# Designing an antibody against holo-[acyl-carrier-protein] synthase

The target is holo-[acyl-carrier-protein] synthase from Chlamydiota, the enzyme that attaches the phosphopantetheine arm to acyl carrier protein.

Target sequence: MIRGLGIDIIEVARINKVLEGENGRSFLERVFTSTESDYCRRHRSSAKHFAGRWAAKEAIAKALGTGLREEINWTDIEILNDDQGKPYVILSGRLNQKFENPNIMISISHCDTHASAVAIWTT

Starting antibody Fv: VH: QVQLVQSGAEVKKPGASVKVSCKAFGYTFTSYFIHWVRQAPGQGLEWVGWINPNNGGTKYAQKFQGRVTMTRDTSISTAYMELSRLRSDDTAVYYCARLIMSVSVNQKDVWGQGTMVTVSS VL: DIQMTQSPSSVSASVGDRVTIACRASQDILLYLNWYQQRPGKAPQLLIYAADQLASGVPSRFSGSGSGTDFTLTINSLQPEDFATYYCQQIDRTPWTFGGGTKLEIK

The two are predicted to dock like this:
């Protein structure tokens, strides 16, 4: 049973623009875990991978249908990759307790200019 | 064509309640949050709260908590805002709006025409 | 609550001028900031979302910049229809607080 659906799309250039600003380091730390940042930086086009993860987090917030930004940091959602490079979601204990261990499925796609993600909340 | 149409102006006495309606046209009503924003005469904009029409979930600014109730009727694509125990400083134009809530590209907001609520003795 | 401080509160300018309006958040809101235009007697209308993205149908003489706490709206080559009041709004955390507004008047 699908309980929620979210989709988002983010321009890759936006990530570069923010990272070049005075608050770039602070932005990375607020949105991404160190594990996520390390993974993204292994790629030549790291901005695409950052954009994809941010789009996925926005999509998850939409799927949960909440003010995720109110009491829950973006780092409470972690987008990791398995041995085959497939992305999957880990939620913090707080989020799991708040939403009663939600089952979240994602898909991420990107090109040179845009990254998009879809999130599905299922039972 | 996408639009939000609000109910007409209201004049109320202090202590009364008002219920403003906001009917949606031209889009899937349950797919987008409806926000309520007010503006006292000659003053700036003030966010009152939102409702998720899909599940009826709400969030209110703290100053309105306990006096405002937002509801919807999905069968007629209509959102409502009820404000109780009115005071003279509640005199304002009340807007409903479909606001941008994310960083997604190619976004456009939609606003109702506003409903003037006057609270006077 | 996140406080949004706009400056200036009003500005007087001529057609063809360049105007900048500042908005500062009391805490980091990343890029979750919108700019609105409100003409007298009308509902507000979105100009800029996500700090620097033009809303659909908005002329390119409008631009936004900033992230974190400090944001700027720029209007290049003012037109007669640009004389209005401008509001910033943060959408990072509820309540979605607005700045106090900047009234742009014809000189």
């Amino acid at each position: 049973m699908i309980r929620g659906l979210g989709i988002d799309i983010i321009e890759v250039a936006r990530i570069n623009k923010v990272l070049e600003g005075e608050n770039g380091r602070s932005f990375l730390e607020r949105v991404f875990t160190s594990t996520e940042s390390d993974y993204c930086r292994r790629h030549r086009s790291s901005a695409k991978h950052f954009a994809g993860r941010w789009a996925a987090k926005e999509a998850i917030a939409k799927a949960l249908g909440t003010g995720l930004r109110e009491e829950i940091n973006w780092t409470d959602i972690e987008i990791l990759n398995d041995d085959q490079g497939k992305p999957y979601v880990i939620l913090s204990g707080r989020l799991n307790q708040k939403f009663e261990n939600p089952n979240i499925m994602i898909s991420i796609s990107h090109c040179d200019t845009h990254a998009s993600a879809v999130a599905i909340w299922t039972t | 064509q996408v639009q939000l149409v609000q109910s007409g102006a209201e004049v109320k006495k202090p202590g009364a309640s008002v219920k403003v309606s906001c009917k949606a046209f031209g889009y899937t009503f349950t797919s987008y949050f409806i926000h309520w924003v007010r503006q006292a005469p000659g003053q700036g904009l003030e966010w009152v709260g939102w409702i998720n029409p899909n599940n009826g979930g709400t969030k209110y600014a703290q100053k309105f908590q306990g006096r405002v109730t937002m509801t919807r009727d999905t069968s007629i694509s209509t959102a409502y805002m009820e404000l109780s125990r009115l005071r003279s400083d509640d005199t304002a134009v009340y807007y409903c709006a479909r606001l941008i809530m994310s960083v997604s590209v190619n976004q456009k907001d939609v606003w109702g025409q506003g409903t003037m609520v006057t609270v006077s003795s | 609550d996140i406080q949004m401080t706009q400056s200036p509160s009003s500005v007087s300018a001529s057609v063809g001028d360049r105007v900048t309006i500042a908005c500062r958040a009391s805490q980091d809101i990343l890029l979750y900031l919108n700019w609105y235009q409100q003409r007298p007697g009308k509902a507000p209308q979105l100009l800029i979302y996500a700090a620097d993205q033009l809303a659909s149908g908005v002329p390119s003489r409008f631009s936004g910049s900033g992230s974190g706490t400090d944001f700027t709206l720029t209007i290049n080559s003012l037109q007669p229809e640009d004389f209005a009041t401008y509001y910033c709004q943060q959408i990072d955390r509820t309540p979605w607080t607005f700045g106090g507004g900047t009234k742009l008047e014809i000189k």

The site spans a strand (Asp8 to Glu11), helices bearing Arg14, Lys17, Arg30 and Trp54, and a loop (Gly65 to Glu71). Antibody residues are always marked heavy or light, and all others are the target's. Numbering runs sequentially along each chain.

Structures and outcomes alike are computed, not measured, so every verdict on binding is a prediction from a modeled interface. Each mutant is built on and compared with the baseline, the best design so far.

## 1. Light T94K

Q: What does lysine do in place of light Thr94, in CDR-L3?

A: The mutant outperforms the starting design in silico. Threonine packed against Glu70 and hydrogen-bonded to it, while lysine bonds to the Arg69 backbone. Heavy Phe33 also settles against Thr66, Glu70 and Glu71, although heavy Lys59 leaves Glu70. The benefit may come from this reseating on the acidic loop. Light T94K joins the baseline.

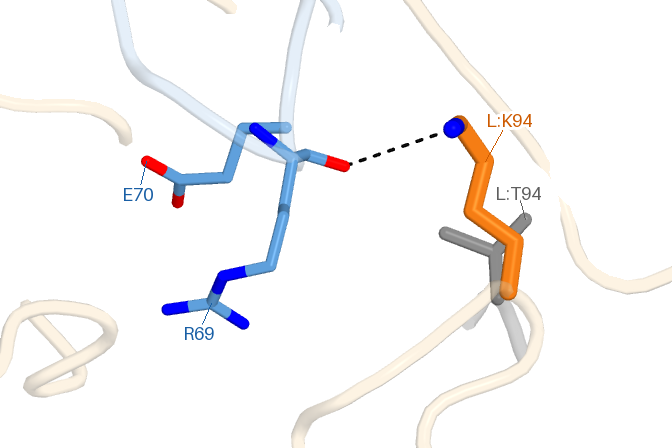
Light T94K with target Arg69 and Glu70 in blue, the old side chain gray and the new one orange, and the old binder laid onto the new pose. The close-ups each come from a single predicted structure, whose polar contacts are dashed; the text counts only contacts that most of the models share.

## 2. Heavy F33S

Q: How does serine compare with heavy Phe33, in CDR-H1?

A: By the model, binding is far less likely. The ring lay against Thr66, Gly67, Glu70 and Glu71, whereas serine only grazes Thr66. Heavy Asn52 and heavy Asn55 lose their hydrogen bonds to the loop, suggesting that the ring helps position its neighbors.

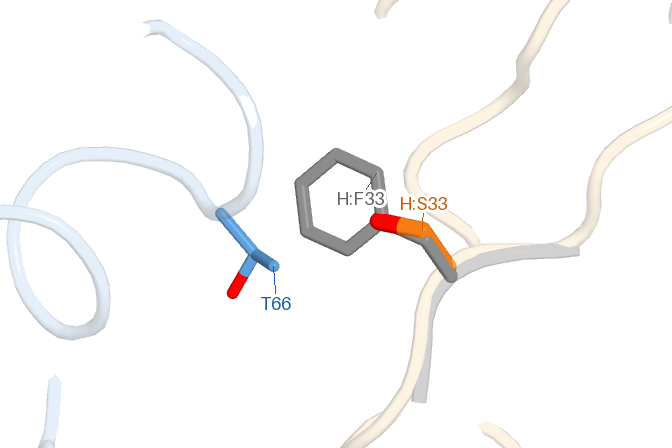
Heavy F33S beside Thr66, with the old binder laid onto the new pose.

## 3. Heavy S104F + light L31I + light W96Y

Q: What follows from changing CDR-H3, CDR-L1 and CDR-L3 together?

A: The mutant underperforms badly in silico. In the baseline, heavy Ser104 hydrogen-bonds to Asp8, light Leu31 meets Arg14 and Val18, and light Trp96 meets Arg69 and Glu70. Phenylalanine lacks serine's hydroxyl, but the model cannot place this mutant reliably, so the cause stays open.

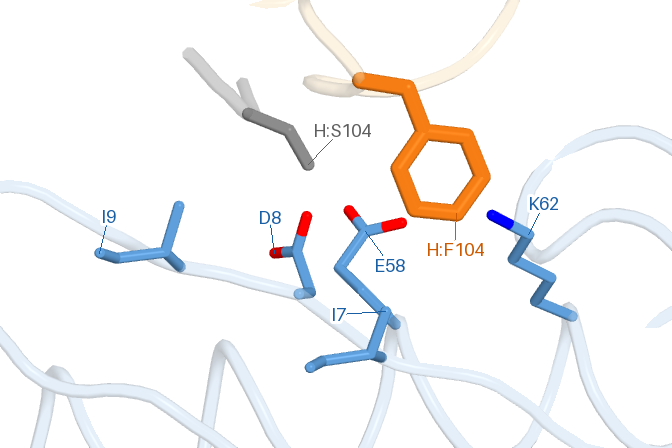
Heavy S104F among Asp8, Ile9, Glu58 and Lys62.

## 4. Heavy F33Y + light W96F

Q: What if these aromatic residues become other aromatics?

A: The model rates this mutant less likely to bind. Heavy Tyr33 keeps the ring's packing and adds a hydrogen bond to Glu71, while heavy Asn55 loses its own. The smaller light Phe96 retains Glu70 but gives up Arg69. Neither replacement can be blamed alone.

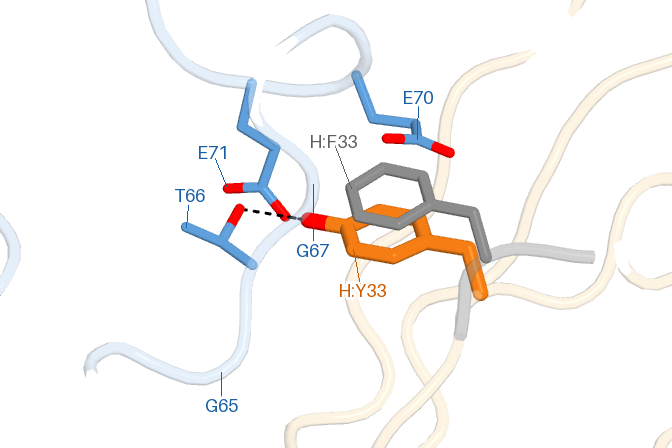
Heavy F33Y with Thr66, Gly67, Glu70 and Glu71.

## 5. Heavy V103A + light D92A

Q: How do alanines fare in CDR-H3 and CDR-L3?

A: They underperform by a wide margin in silico, with no dependable pose. Heavy Val103 had nestled against Ile10 and Trp54, and light Asp92 had formed a salt bridge with Arg30. Lost hydrophobic bulk, lost charge or both could be responsible.

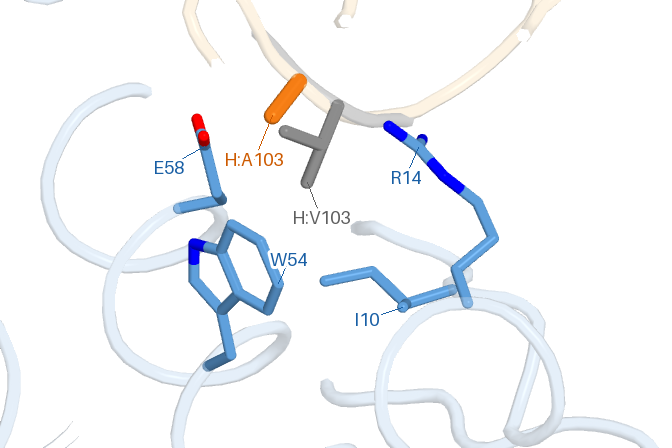
Heavy V103A with Ile10, Arg14, Trp54 and Glu58.

## 6. Heavy N54D + light D92G

Q: What about adding an acid to CDR-H2 and removing one from CDR-L3?

A: Predicted binding becomes much less likely, and the pose is uncertain. Heavy Asn54 only brushed Leu64 and Gly65. Light Gly92 cannot pair with Arg30 as aspartate did, which is a plausible cause but not an isolated one.

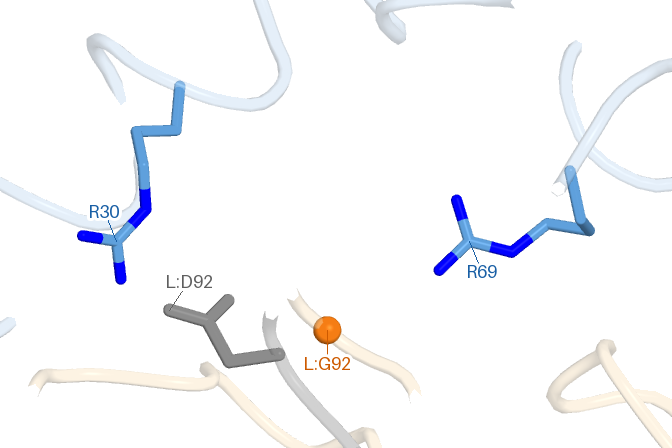
Light D92G near Arg30 and Arg69.

## 7. Heavy F33K + heavy W50N

Q: Can polar side chains stand in for the rings facing the target loop?

A: This mutant is far less likely to bind, by the model, which finds no convincing placement. Both rings rested on Glu70 and Glu71, and heavy Phe33 also covered Thr66 and Gly67. A complementary charge apparently cannot replace their combined surface.

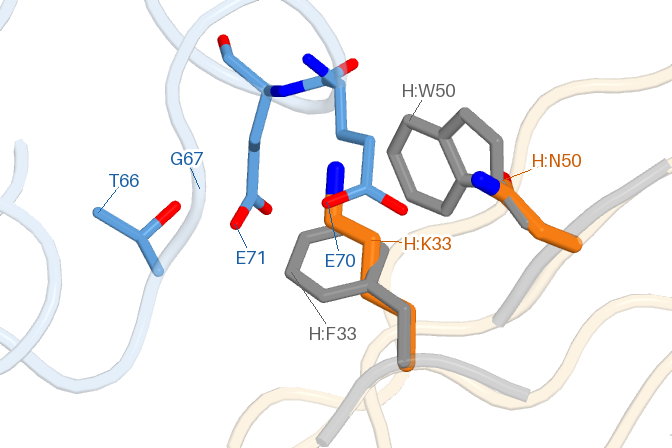
Heavy F33K + heavy W50N laid onto the earlier pose, with Thr66, Gly67, Glu70 and Glu71.

## 8. Heavy F33Y + heavy V103P + light Y32K

Q: What happens when tyrosine, proline and lysine arrive together?

A: In silico, the mutant greatly underperforms and has no trustworthy pose. Heavy Phe33 covered the loop, heavy Val103 touched Ile10 and Trp54, and light Tyr32 lay against Arg69 and Trp74. Proline may distort CDR-H3, and lysine may repel Arg69.

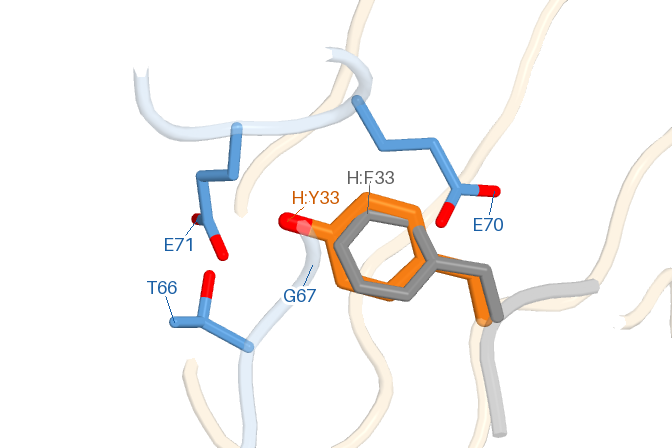
Heavy F33Y laid onto the earlier pose, with Thr66, Gly67, Glu70 and Glu71.

## 9. Heavy G57N

Q: What does a side chain do at heavy Gly57, in CDR-H2?

A: It underperforms in silico. Glycine hardly reached Glu71, and asparagine hydrogen-bonds to it. Light Asp92 also gains bonds to Arg69, but heavy Met101 loses its backbone bond there and light Tyr32 leaves Trp74. These losses may outweigh the gains.

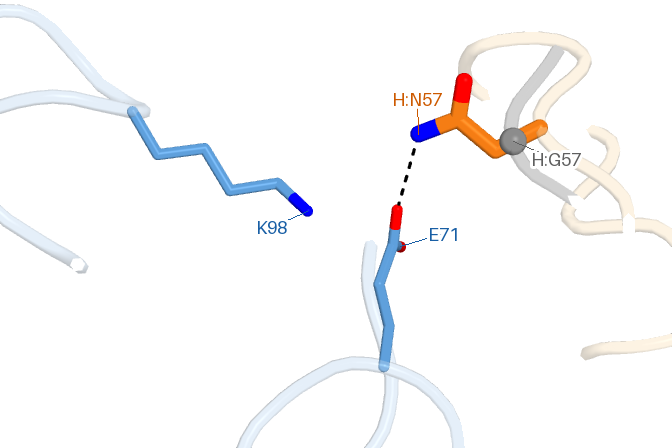
Heavy G57N with Glu71 and Lys98.

## 10. Heavy M101R + light D92W

Q: How do arginine in CDR-H3 and tryptophan in CDR-L3 fare?

A: The model finds binding far less likely and cannot settle on a pose. Heavy Met101 bonded to Arg69 through its backbone and leaned on Glu70. Arginine could repel Arg69, while light Trp92 forfeits the salt bridge to Arg30.

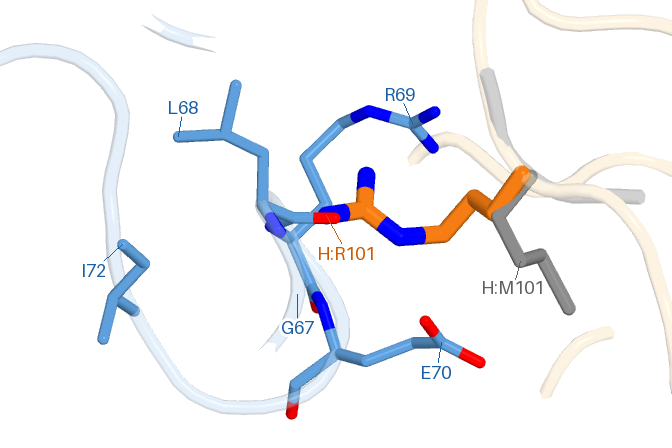
Heavy M101R laid onto the earlier pose, with Leu68, Arg69 and Glu70.

## 11. Heavy G57N + light D52W

Q: What if heavy G57N comes with a tryptophan in CDR-L2?

A: The pair outperforms the baseline in silico, and both are kept. Heavy Asn57 again bonds to Glu71. Light Trp52 trades aspartate's salt bridges with Arg14 and Lys17 for packing against both and Val18. Since heavy G57N alone underperformed, light D52W appears to make the difference, perhaps by covering the nonpolar stems of those basic residues.

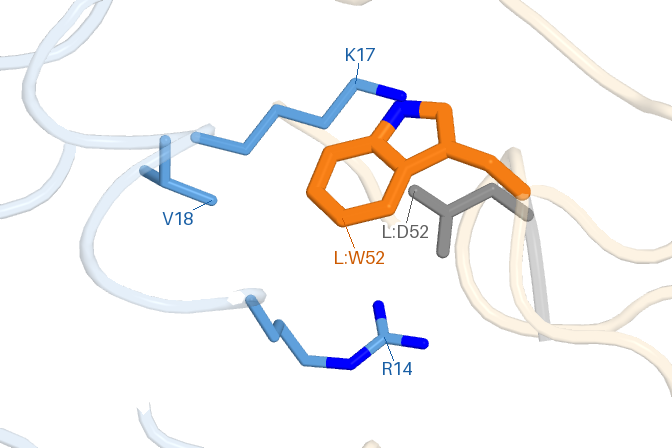
Light D52W with Arg14, Lys17 and Val18.

## 12. Light I91F

Q: How does a ring suit light position 91, in CDR-L3?

A: Binding is less likely, by the model. The backbone of light Ile91 hydrogen-bonded to Arg69, which phenylalanine merely skims. Heavy Met101 also loses Arg69, though light Asp92 picks it up. The larger side chain may disturb the fit around this arginine.

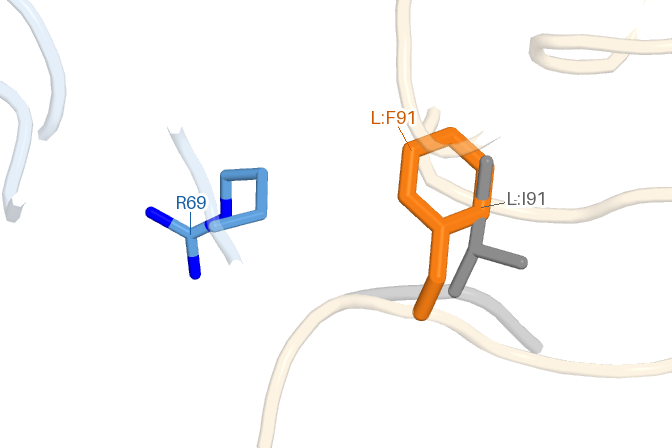
Light I91F beside Arg69.

## 13. Heavy F33Y + light Q53S

Q: What do new hydroxyls in CDR-H1 and CDR-L2 do?

A: They make binding more likely, by the model, and both enter the baseline. Heavy Tyr33 preserves the ring's packing and adds hydrogen bonds to Glu71 and the Gly67 backbone. Light Ser53 keeps glutamine's hydrogen bond to Arg14 without its packing. Heavy F33Y also appeared in underperforming mutants, so any benefit may depend on context.

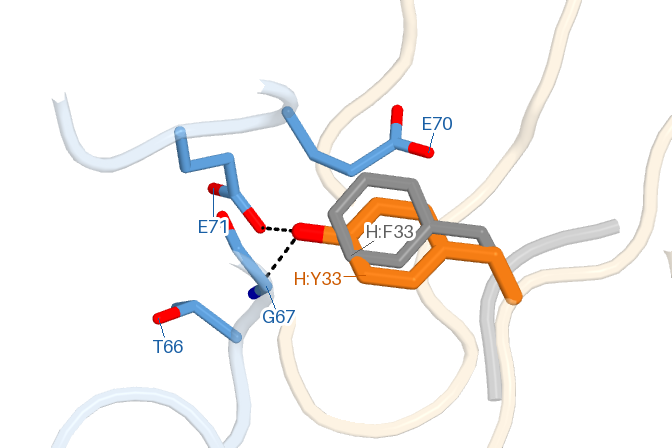
Heavy F33Y beside Thr66, Gly67, Glu70 and Glu71.

## 14. Heavy Y33R + light I29Q + light W96D

Q: What comes of making these positions charged or polar?

A: The mutant underperforms severely in silico. Heavy Arg33 retains only the Glu70 packing from tyrosine's contacts. Light Asp96 puts an acid near Glu70, which tryptophan lightly touched, probably causing repulsion. Light Gln29 turns a faint Arg30 contact into a backbone hydrogen bond and reaches Asn23, but heavy Val105 loses Ile9.

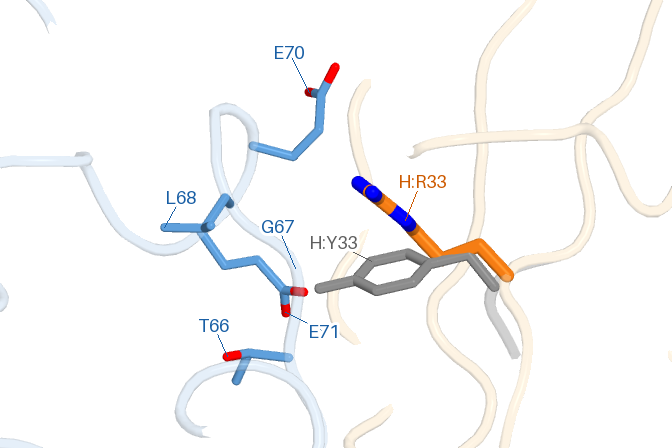
Heavy Y33R with Thr66, Gly67, Glu70 and Glu71.

## 15. Heavy Y33F + heavy N55P + light D92L

Q: What if polar contacts give way to nonpolar side chains?

A: The result is less likely to bind, by the model. Heavy Phe33 keeps only Thr66, heavy Pro55 loses asparagine's bond to Glu71, and light Leu92 reduces the Arg30 salt bridge to a glancing touch. Light Asp28 now pairs with Arg30, possibly cushioning the loss.

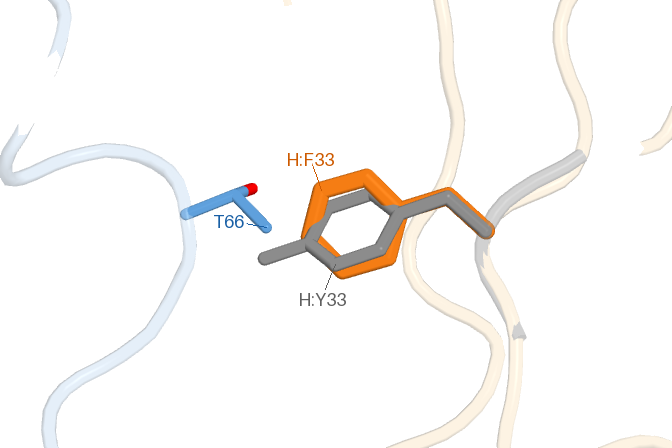
Heavy Y33F beside Thr66, with the old binder laid onto the new pose.

## 16. Heavy Y32H + heavy N106G + light W52E

Q: How does glutamate in CDR-L2 fare alongside replacements in CDR-H1 and CDR-H3?

A: This mutant outperforms in silico and becomes the baseline. Light Glu52 drops tryptophan's packing with Arg14 but still lies along Lys17, adding a salt bridge to it. Combining reach with charge may help. Neither heavy position contacts the target consistently, before or after, so contacts cannot explain any part they play.

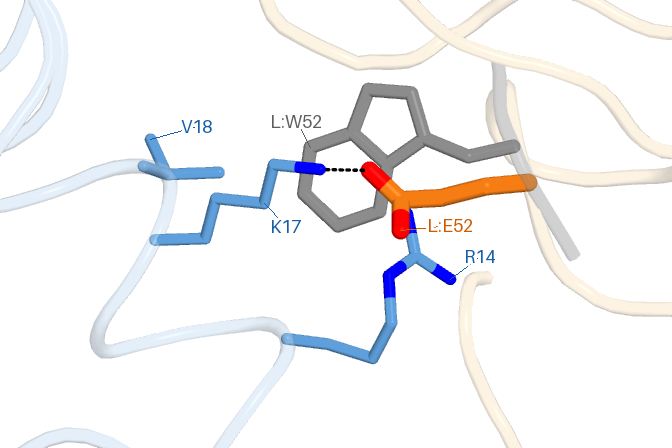
Light W52E with Arg14, Lys17 and Val18.

## 17. Heavy N52R + light Y32W

Q: What do larger side chains in CDR-H2 and CDR-L1 do?

A: They underperform sharply in silico. Heavy Arg52 keeps asparagine's bond to the Gly65 backbone, meets Thr66 and turns the Glu71 hydrogen bond into a salt bridge. Light Trp32 adds Trp54 to tyrosine's partners, Arg69 and Trp74. Heavy Asn55 loses Glu71, but the contacts do not explain so large a drop.

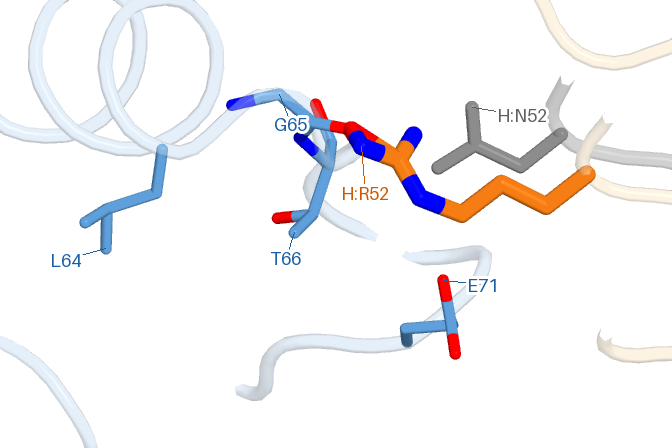
Heavy N52R with Leu64, Gly65, Thr66 and Glu71.

## The resulting design

Mutant 16 is the overall best, and the model rates it far more likely to bind than the start. It carries heavy Y32H + F33Y + G57N + N106G and light D52E + Q53S + T94K.

Final sequence: VH: QVQLVQSGAEVKKPGASVKVSCKAFGYTFTSHYIHWVRQAPGQGLEWVGWINPNNGNTKYAQKFQGRVTMTRDTSISTAYMELSRLRSDDTAVYYCARLIMSVSVGQKDVWGQGTMVTVSS VL: DIQMTQSPSSVSASVGDRVTIACRASQDILLYLNWYQQRPGKAPQLLIYAAESLASGVPSRFSGSGSGTDFTLTINSLQPEDFATYYCQQIDRKPWTFGGGTKLEIK

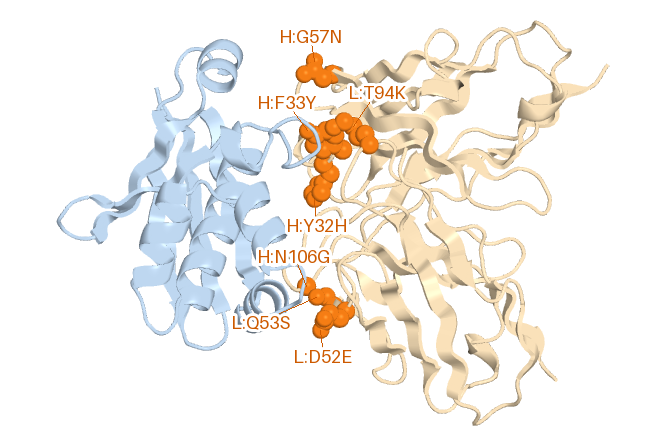
The final complex, with the target pale blue, the binder pale orange and side chains that differ from the start as orange spheres.

## What this target wants

At the Gly65 to Glu71 loop, the predictions favor aromatic surface edged with hydrogen-bond donors. Heavy Tyr33 and heavy Trp50 supply the rings, heavy Asn52 and heavy Asn55 bond to Glu71, and light Lys94 reaches the loop's backbone. Arg69 is held by light Tyr32, light Trp96 and the backbones of heavy Met101 and light Ile91.

On the helices, they favor an acid at light 92 for Arg30, and a side chain at light 52 long enough to lie along Lys17. Along the strand, the modeled interface uses compact hydrophobic residues at heavy 103 and 105, with heavy Ser104 bonding to Asp8.

The predictions disfavor serine at heavy 33 and phenylalanine at light 91. Less certainly, because these came only in combinations, they argue against a basic residue at heavy 33, an acid at light 96 and removing light Asp92. They also favor judging the whole interface, since a new hydrogen bond or salt bridge can accompany weaker predicted binding.